Substitutions in a minibinder for a tail assembly chaperone

The target, a tail assembly chaperone from Alphaproteobacteria, or possibly one domain of it: MSSTKRIVLPPTHDVETVPFADGEEAWFWFSRCQLMRMDGARFVAGMVETPRPCDPDDVYRAVMDIYRQRLIGNPHLQVLGSYGEKLTPPDEYMREEQKDASLWRDALGRLAVALQKKGIVCKEEKRDE

The starting binder, 63 residues long: PHISEEAKELYRSYGVDPDTATLLEAFRVMMRVFANAGQKSEQTIENAFEAYDYVIEKYRENQ

Backbone model:
């Protein structure tokens, strides 16, 4: 007889999680999570999701919070929405997208700071020395 | 659960009933409002936040 106890999968919050590298990764992850719900939770075989230390709602709420704090404004929301839904960043090498790219970087920099305080985005801890 | 008529009307302008909206519909309305935020008042942005939270809360209650 096997003395092995039954295999019990740990709760999600007990799983070792990996914070996002930056605000852009977090924002695209949020956007993908919501778009995947459209597919009825069907998954491609072999797909592995990186466990994250948050729910998609936490990313959304961070955007809401920094907007209410006036750290970002309506132009920032415009690029977050436009490029988030496309799942691709504005191209800084295209003249028509240069202002969008500047706003994108500013908005996601602000988001990253908010998410770092919550442990959702990695704090930059290494310098080139 | 409290949602202002302004927030409900915002959703209806996108063809979405906030009382029956799916999470995907809520996400799409929010992202469409964001994508057009340069043409929106701050109050409209707040209405979008209010409606999104309302849908998410109803979804949690039905789990």
């Amino acid at each position: 007889m096997s003395s092995t106890k039954r295999i019990v999968l740990p709760p999600t919050h007990d799983v070792e999680t990996v914070p996002f590298a930056d605000g852009e990764e977090a924002w695209f992850w949020f956007s993908r999570c919501q778009l995947m719900r459209m597919d009825g939770a069907r998954f491609v075989a072999g797909m592995v999701e990186t466990p994250r230390p948050c729910d998609p709602d936490d990313v959304y709420r961070a955007v809401m919070d920094i907007y209410r704090q006036r750290l970002i404004g309506n132009p920032h929301l415009q690029v977050l929405g436009s490029y988030g839904e496309k799942l691709t960043p504005p191209d800084e090498y295209m003249r028509e997208e240069q202002k969008d790219a500047s706003l994108w970087r500013d908005a996601l920099g602000r988001l990253a700071v908010a998410l770092q305080k919550k442990g959702i985005v990695c704090k930059e801890e290494k310098r080139d020395e | 659960p409290h949602i202002s008529e302004e927030a409900k009307e915002l959703y209806r302008s996108y063809g979405v009933d906030p009382d029956t909206a799916t999470l995907l519909e809520a996400f799409r309305v929010m992202m469409r409002v964001f994508a057009n935020a340069g043409q929106k008042s701050e109050q409209t942005i707040e209405n979008a936040f209010e409606a999104y939270d309302y849908v998410i809360e109803k979804y949690r209650e039905n789990q």

The site is mostly helical. The target offers nonpolar surface at W27, F30, L35, Y60, M64, Y67 and L77, alongside charged residues such as D57, R68, R70 and E85. The binder meets it with helices 2 and 3 and the loop between them. Every structure and outcome here is computed, and none is measured in a laboratory.

What happens when the starting binder takes M30R and I45V? In helix 2, M30 rests against target F30 and Y60; in helix 3, I45 lies on target Y67 and L77.

Result: The mutant is a better predicted binder and becomes the running best. Both positions keep their partners, and R30 adds a hydrogen bond to target Q34 and a salt bridge to target D57. These may help, but their effect cannot be separated from that of V45.

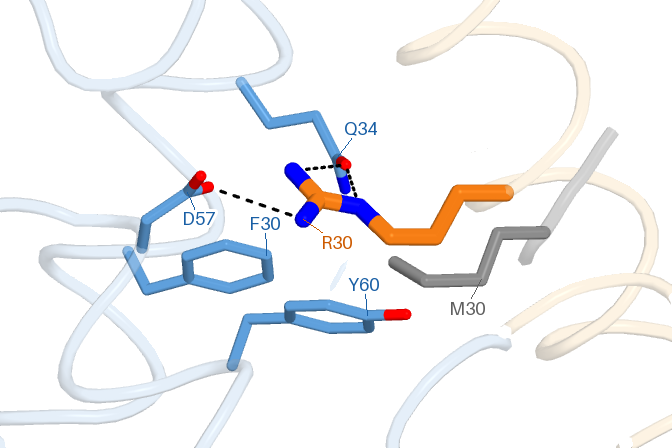
M30R beside target F30, Q34, D57 and Y60, with the old side chain gray, the new one orange and target residues blue. The close-ups each come from a single predicted structure, whose polar contacts are dashed; a bond that most other predictions lack is treated as absent in the text.

What does F49I do in helix 3, where the binder's phenylalanine touches target Y60, M64, Y67 and R68?

Result: The modelled interface deteriorates, so F49 stays. Isoleucine reaches only target M64, suggesting that the broad ring is better shaped to span this patch.

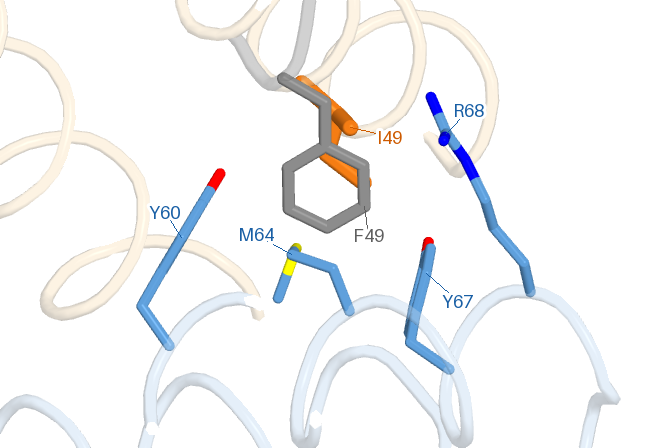
F49I with target Y60, M64, Y67 and R68.

How does the binder fare with L23T in helix 2 and Q63E at its end? Neither original residue has a steady partner on the target in the running best.

Result: Predicted binding is much poorer, and both are dropped. The new residues also lack steady contacts, while binder R32 loses its salt bridge to target E85. The cause is unclear.

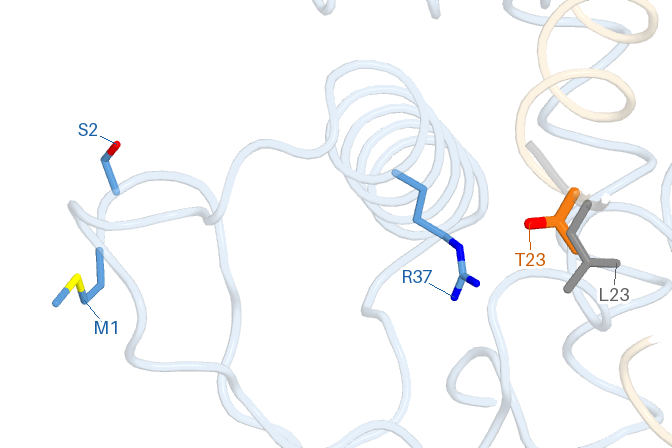
L23T with target M1, S2 and R37.

What follows from R30M, K58V and Y59D together? Binder R30 touches target F30 and Y60 and bonds with target Q34 and D57, while K58 and Y59 in helix 3 make no lasting contact.

Result: This is a far poorer predicted binder and is set aside. Methionine keeps the aromatic neighbors but gives up the polar bonds, V58 and D59 gain no partners, and binder R32 again parts from target E85. No single substitution can be blamed.

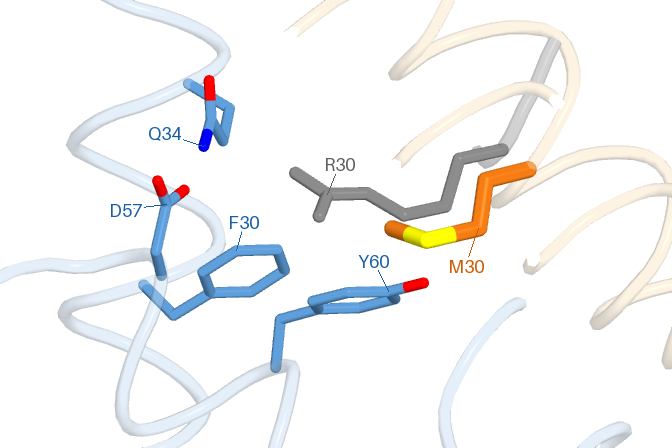
R30M with target F30, Q34, D57 and Y60.

What about M31L alone? This methionine in binder helix 2 lies against target Q34, L35, M38 and E85.

Result: The modelled interface deteriorates sharply, and M31 is retained. Leucine merely grazes target Q34. Although also hydrophobic, it is shorter and branched, and probably cannot follow methionine's flexible path.

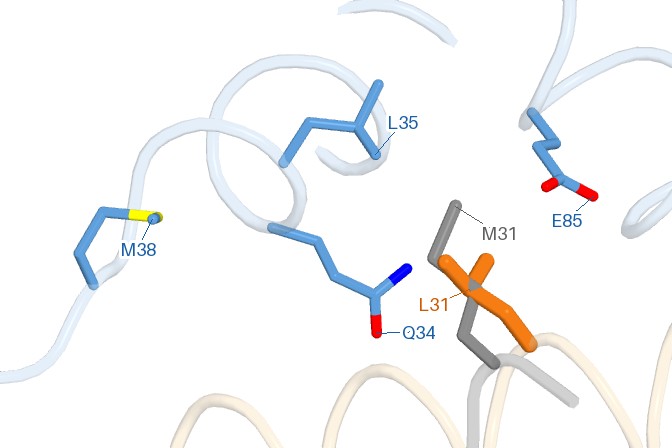
M31L with target Q34, L35, M38 and E85.

How does Y59D behave by itself, replacing a tyrosine in binder helix 3 that has no steady hold on the target?

Result: The modelled interface improves, and Y59D joins the running best. Aspartate makes no steady contact either, so contacts do not explain the gain. The earlier triple mutant presumably suffers from R30M, K58V or the combination.

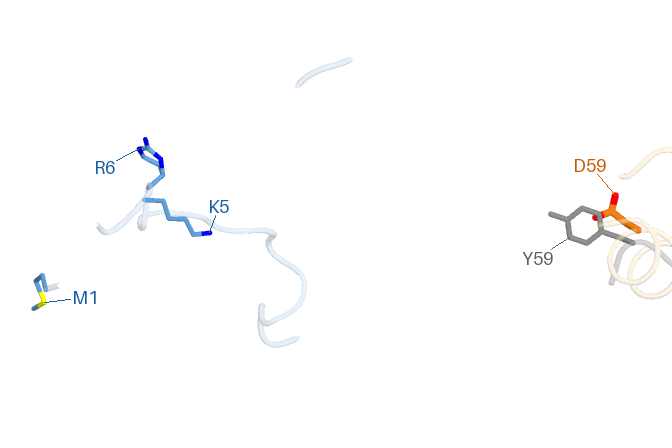
Y59D with target M1, K5 and R6.

What comes of pairing M31Q with Y52L? Binder M31 meets target Q34, L35, M38 and E85, and Y52 in helix 3 touches target Y60 and hydrogen-bonds to target D57.

Result: The pair gives a much poorer predicted binder and is discarded. Q31 retains only target M38, L52 retains only target Y60, and binder R30 loses its bridge to target D57. Either the added polarity at 31 or the missing ring and hydroxyl at 52 could be responsible.

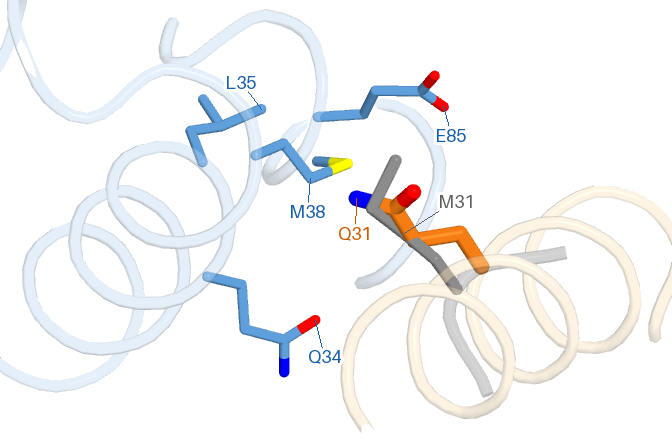
M31Q with target Q34, L35, M38 and E85.

What is the effect of L23M, at a leucine in binder helix 2 with no consistent target contact?

Result: Predicted binding falls steeply, so L23 remains. Methionine finds no steady partner here, and the contacts offer no explanation.

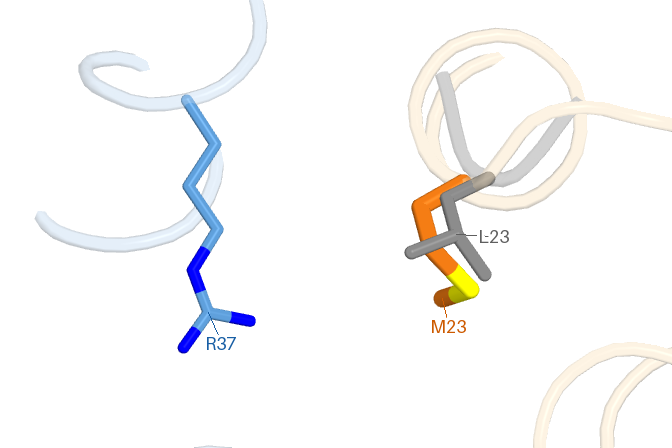
L23M with target R37.

What if M31R comes with the loop substitutions A37L and Q39V? Binder M31 sits against target Q34, L35, M38 and E85. A37 touches target N74, L77 and Q78, bonding to N74 through its backbone, and Q39 brushes target Q78.

Result: The mutant is a far poorer predicted binder and is not kept. It cannot be placed on the target with confidence, so its contacts cannot be interpreted.

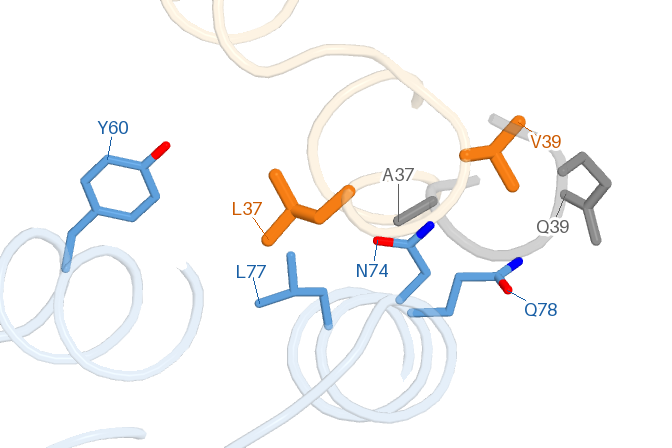
A37L and Q39V with target Y60, N74, L77 and Q78.

How do R28Q, K40Y and E42N play out? Binder R28 in helix 2 touches target M38, the loop backbone at K40 bonds to target N74, and E42 in helix 3 forms a salt bridge with target R70.

Result: The modelled interface holds about level, and the running best stands. Q28 and Y40 preserve the old contacts, while N42 hydrogen-bonds to target Y67 instead. Position 40 may tolerate the change because its bond comes from the backbone.

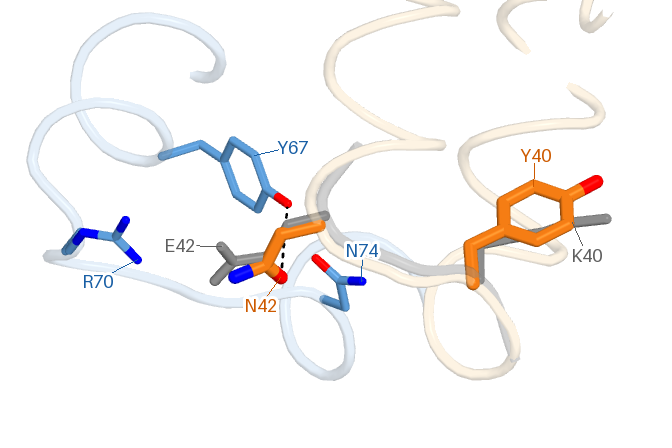
E42N and K40Y with target Y67, R70 and N74.

What do M31E and A37P do together? Binder M31 contacts target Q34, L35, M38 and E85, and A37 lies by target N74, L77 and Q78.

Result: The modelled interface deteriorates greatly, and neither is adopted. E31 touches only target M38. P37 still bonds to target N74 and touches Q78, but binder G38 loses its backbone bond to target Q78. A negative charge near target E85 or a loop constrained by proline could account for the decline.

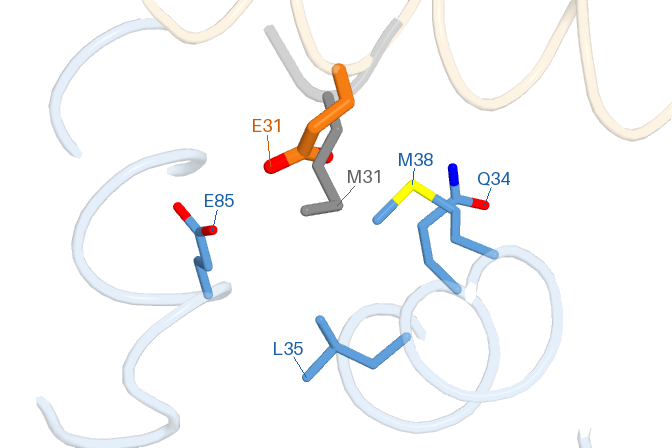
M31E with target Q34, L35, M38 and E85.

What happens with L23M, R30M and G38M combined? Binder L23 has no steady partner, R30 engages target F30, Q34, D57 and Y60, and the loop residue G38 bonds through its backbone to target Q78.

Result: This is a better predicted binder, and all three enter the running best. M23 reaches target R37, and M30 keeps target F30 and Y60 without the polar bonds. The binder's new M38 preserves the backbone bond and lies across target P75 and Q78, while binder F27 settles onto target F30, S31 and L35. Since L23M alone is unfavorable, the added loop contact is a plausible contributor, but G38M is not isolated and the three may depend on each other.

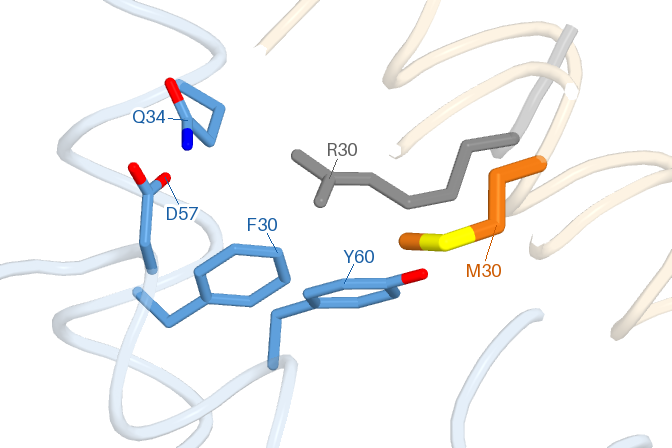
R30M with target F30, Q34, D57 and Y60.

Where do M31R, A35M and E42Q lead? Binder M31 now nestles against target W27, G81, G84 and E85. A35, also in helix 2, skims target L77, Q78, G81 and S82, and E42 pairs with target R70.

Result: Predicted binding is far poorer, and the mutant is dropped. R31 touches target M38 and forms a salt bridge with target E85, M35 meets target G81 and S82, and Q42 touches target Y67 and hydrogen-bonds to R70. These contacts may not make up for methionine's fit beside the target's tryptophan and glycines, though any of the substitutions could contribute.

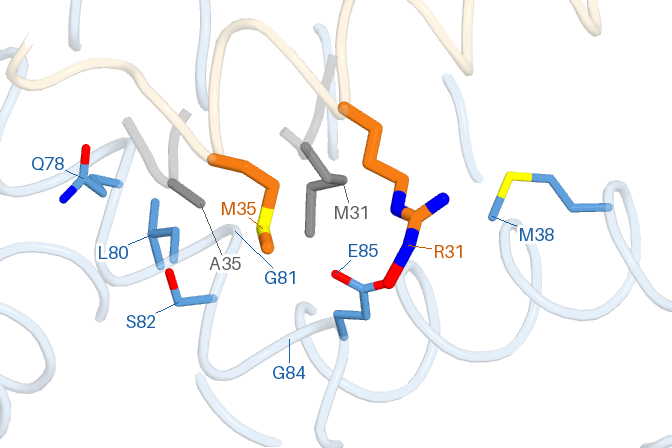
M31R and A35M with target M38, Q78, L80, G81, S82, G84 and E85.

How does the binder respond to Y52P? The tyrosine now leans on target F30 and Y60 and hydrogen-bonds to target Q34.

Result: The modelled interface deteriorates severely, so Y52 stays. Proline has no steady contact, and the binder shifts on the target. Removing the ring and disturbing the backbone hydrogen bonds of helix 3 probably both matter.

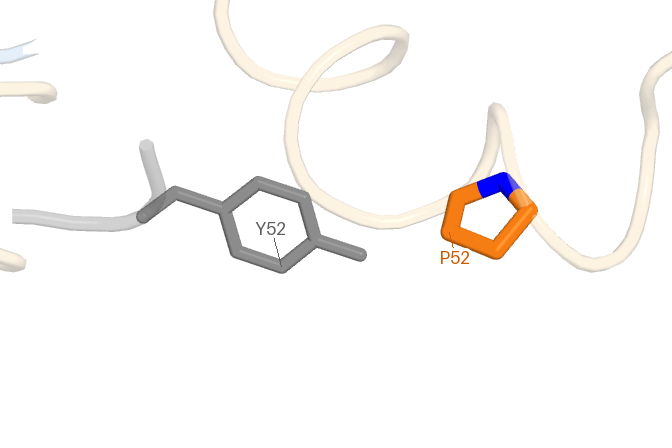
Y52P, with the old binder laid onto the new pose and no target residue near enough to draw.

What does A35S change, given that this binder alanine only lightly touches target L77, Q78, G81 and S82?

Result: Predicted binding is essentially unchanged, and A35 is kept. Serine hydrogen-bonds to the backbone of target S82, a gain perhaps offset by the cost of taking its hydroxyl out of water.

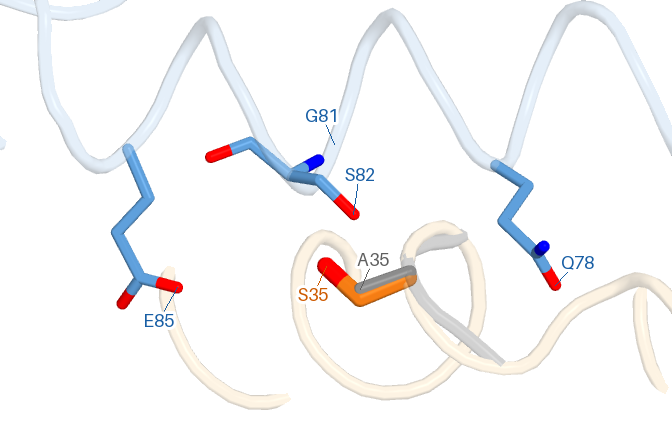
A35S with target Q78, G81, S82 and E85.

What about L24V, Y52E and E57I? Binder L24 in helix 2 touches target L35 and R37, Y52 engages target F30, Q34 and Y60, and E57 in helix 3 has no regular partner.

Result: The mutant is a much poorer predicted binder and is left behind. V24 contacts target R37 and M38, E52 keeps only target Y60, and I57 gains no partner. Binder M31 also loses target W27 and G84. The decline fits a need for tyrosine at 52, without isolating it.

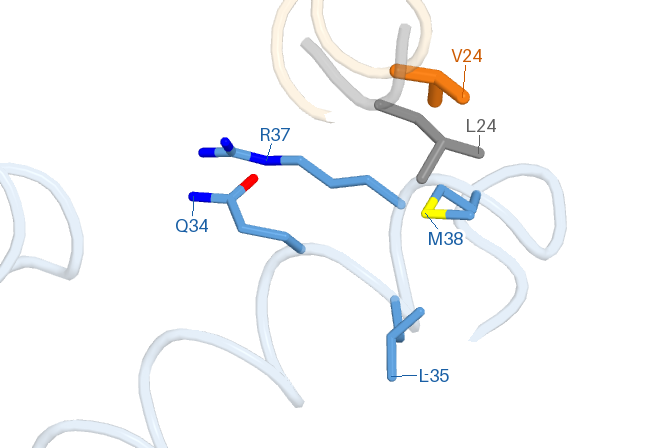
L24V with target Q34, L35, R37 and M38.

How do M30I, V45N and E46K fare? Binder M30 rests on target F30 and Y60, V45 on target Y67 and L77, and E46 in helix 3 forms a salt bridge with target R68.

Result: The modelled interface deteriorates markedly, and none is carried forward. I30 scarcely reaches target Y60, N45 trades nonpolar contacts for a hydrogen bond to target N74, and K46 has no steady partner. Lost hydrophobic contact and a positive charge near target R68 are both plausible causes.

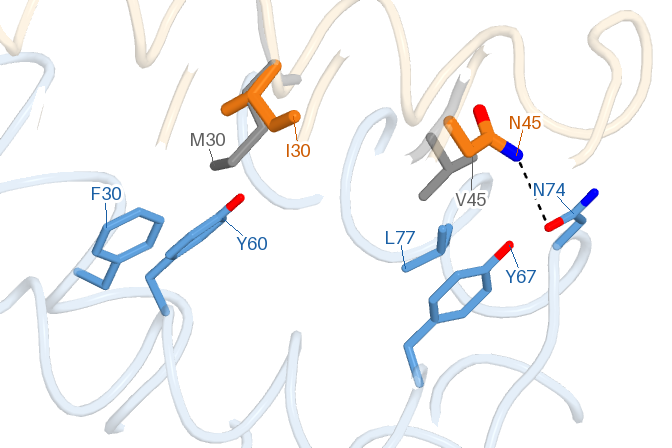
V45N and M30I with target F30, Y60, Y67, N74 and L77.

The best design overall carries L23M, G38M, I45V and Y59D, with position 30 back at methionine. It is a far better predicted binder than the start, and its interface is modelled with confidence.

Its sequence: PHISEEAKELYRSYGVDPDTATMLEAFRVMMRVFANAMQKSEQTVENAFEAYDYVIEKDRENQ

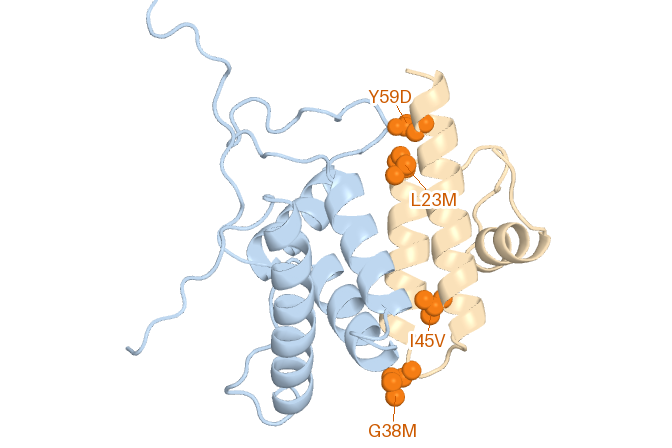
The whole final complex, with the target pale blue, the binder pale orange and side chains that differ from the start as orange spheres.

What does this target want from a binder? The predictions favor aromatic and flexible nonpolar side chains along helix 2: F27 against target F30 and L35, M30 against target F30 and Y60, M31 beside target W27 and G81, and F34 on target L77. In helix 3 they favor F49 spanning target Y60, M64 and Y67, and Y52 offering both a ring and a hydrogen bond, with nonpolar V45 on target Y67 and L77. The best design's loop makes backbone bonds to target N74 and Q78 and lays a methionine over target P75. Its acidic E42 and E46 face target R70 and R68, though E42 appears replaceable.

The predictions argue against replacing binder M31, since every mutant with a branched, polar or charged residue there fares much worse, although only leucine is tested alone. They also disfavor removing the rings at binder positions 49 and 52, and both proline-containing mutants do poorly. An extra hydrogen bond or salt bridge does not ensure better predicted binding. Context matters as well: binder M23 is favored only in combination, and D59 helps without any steady contact with the target.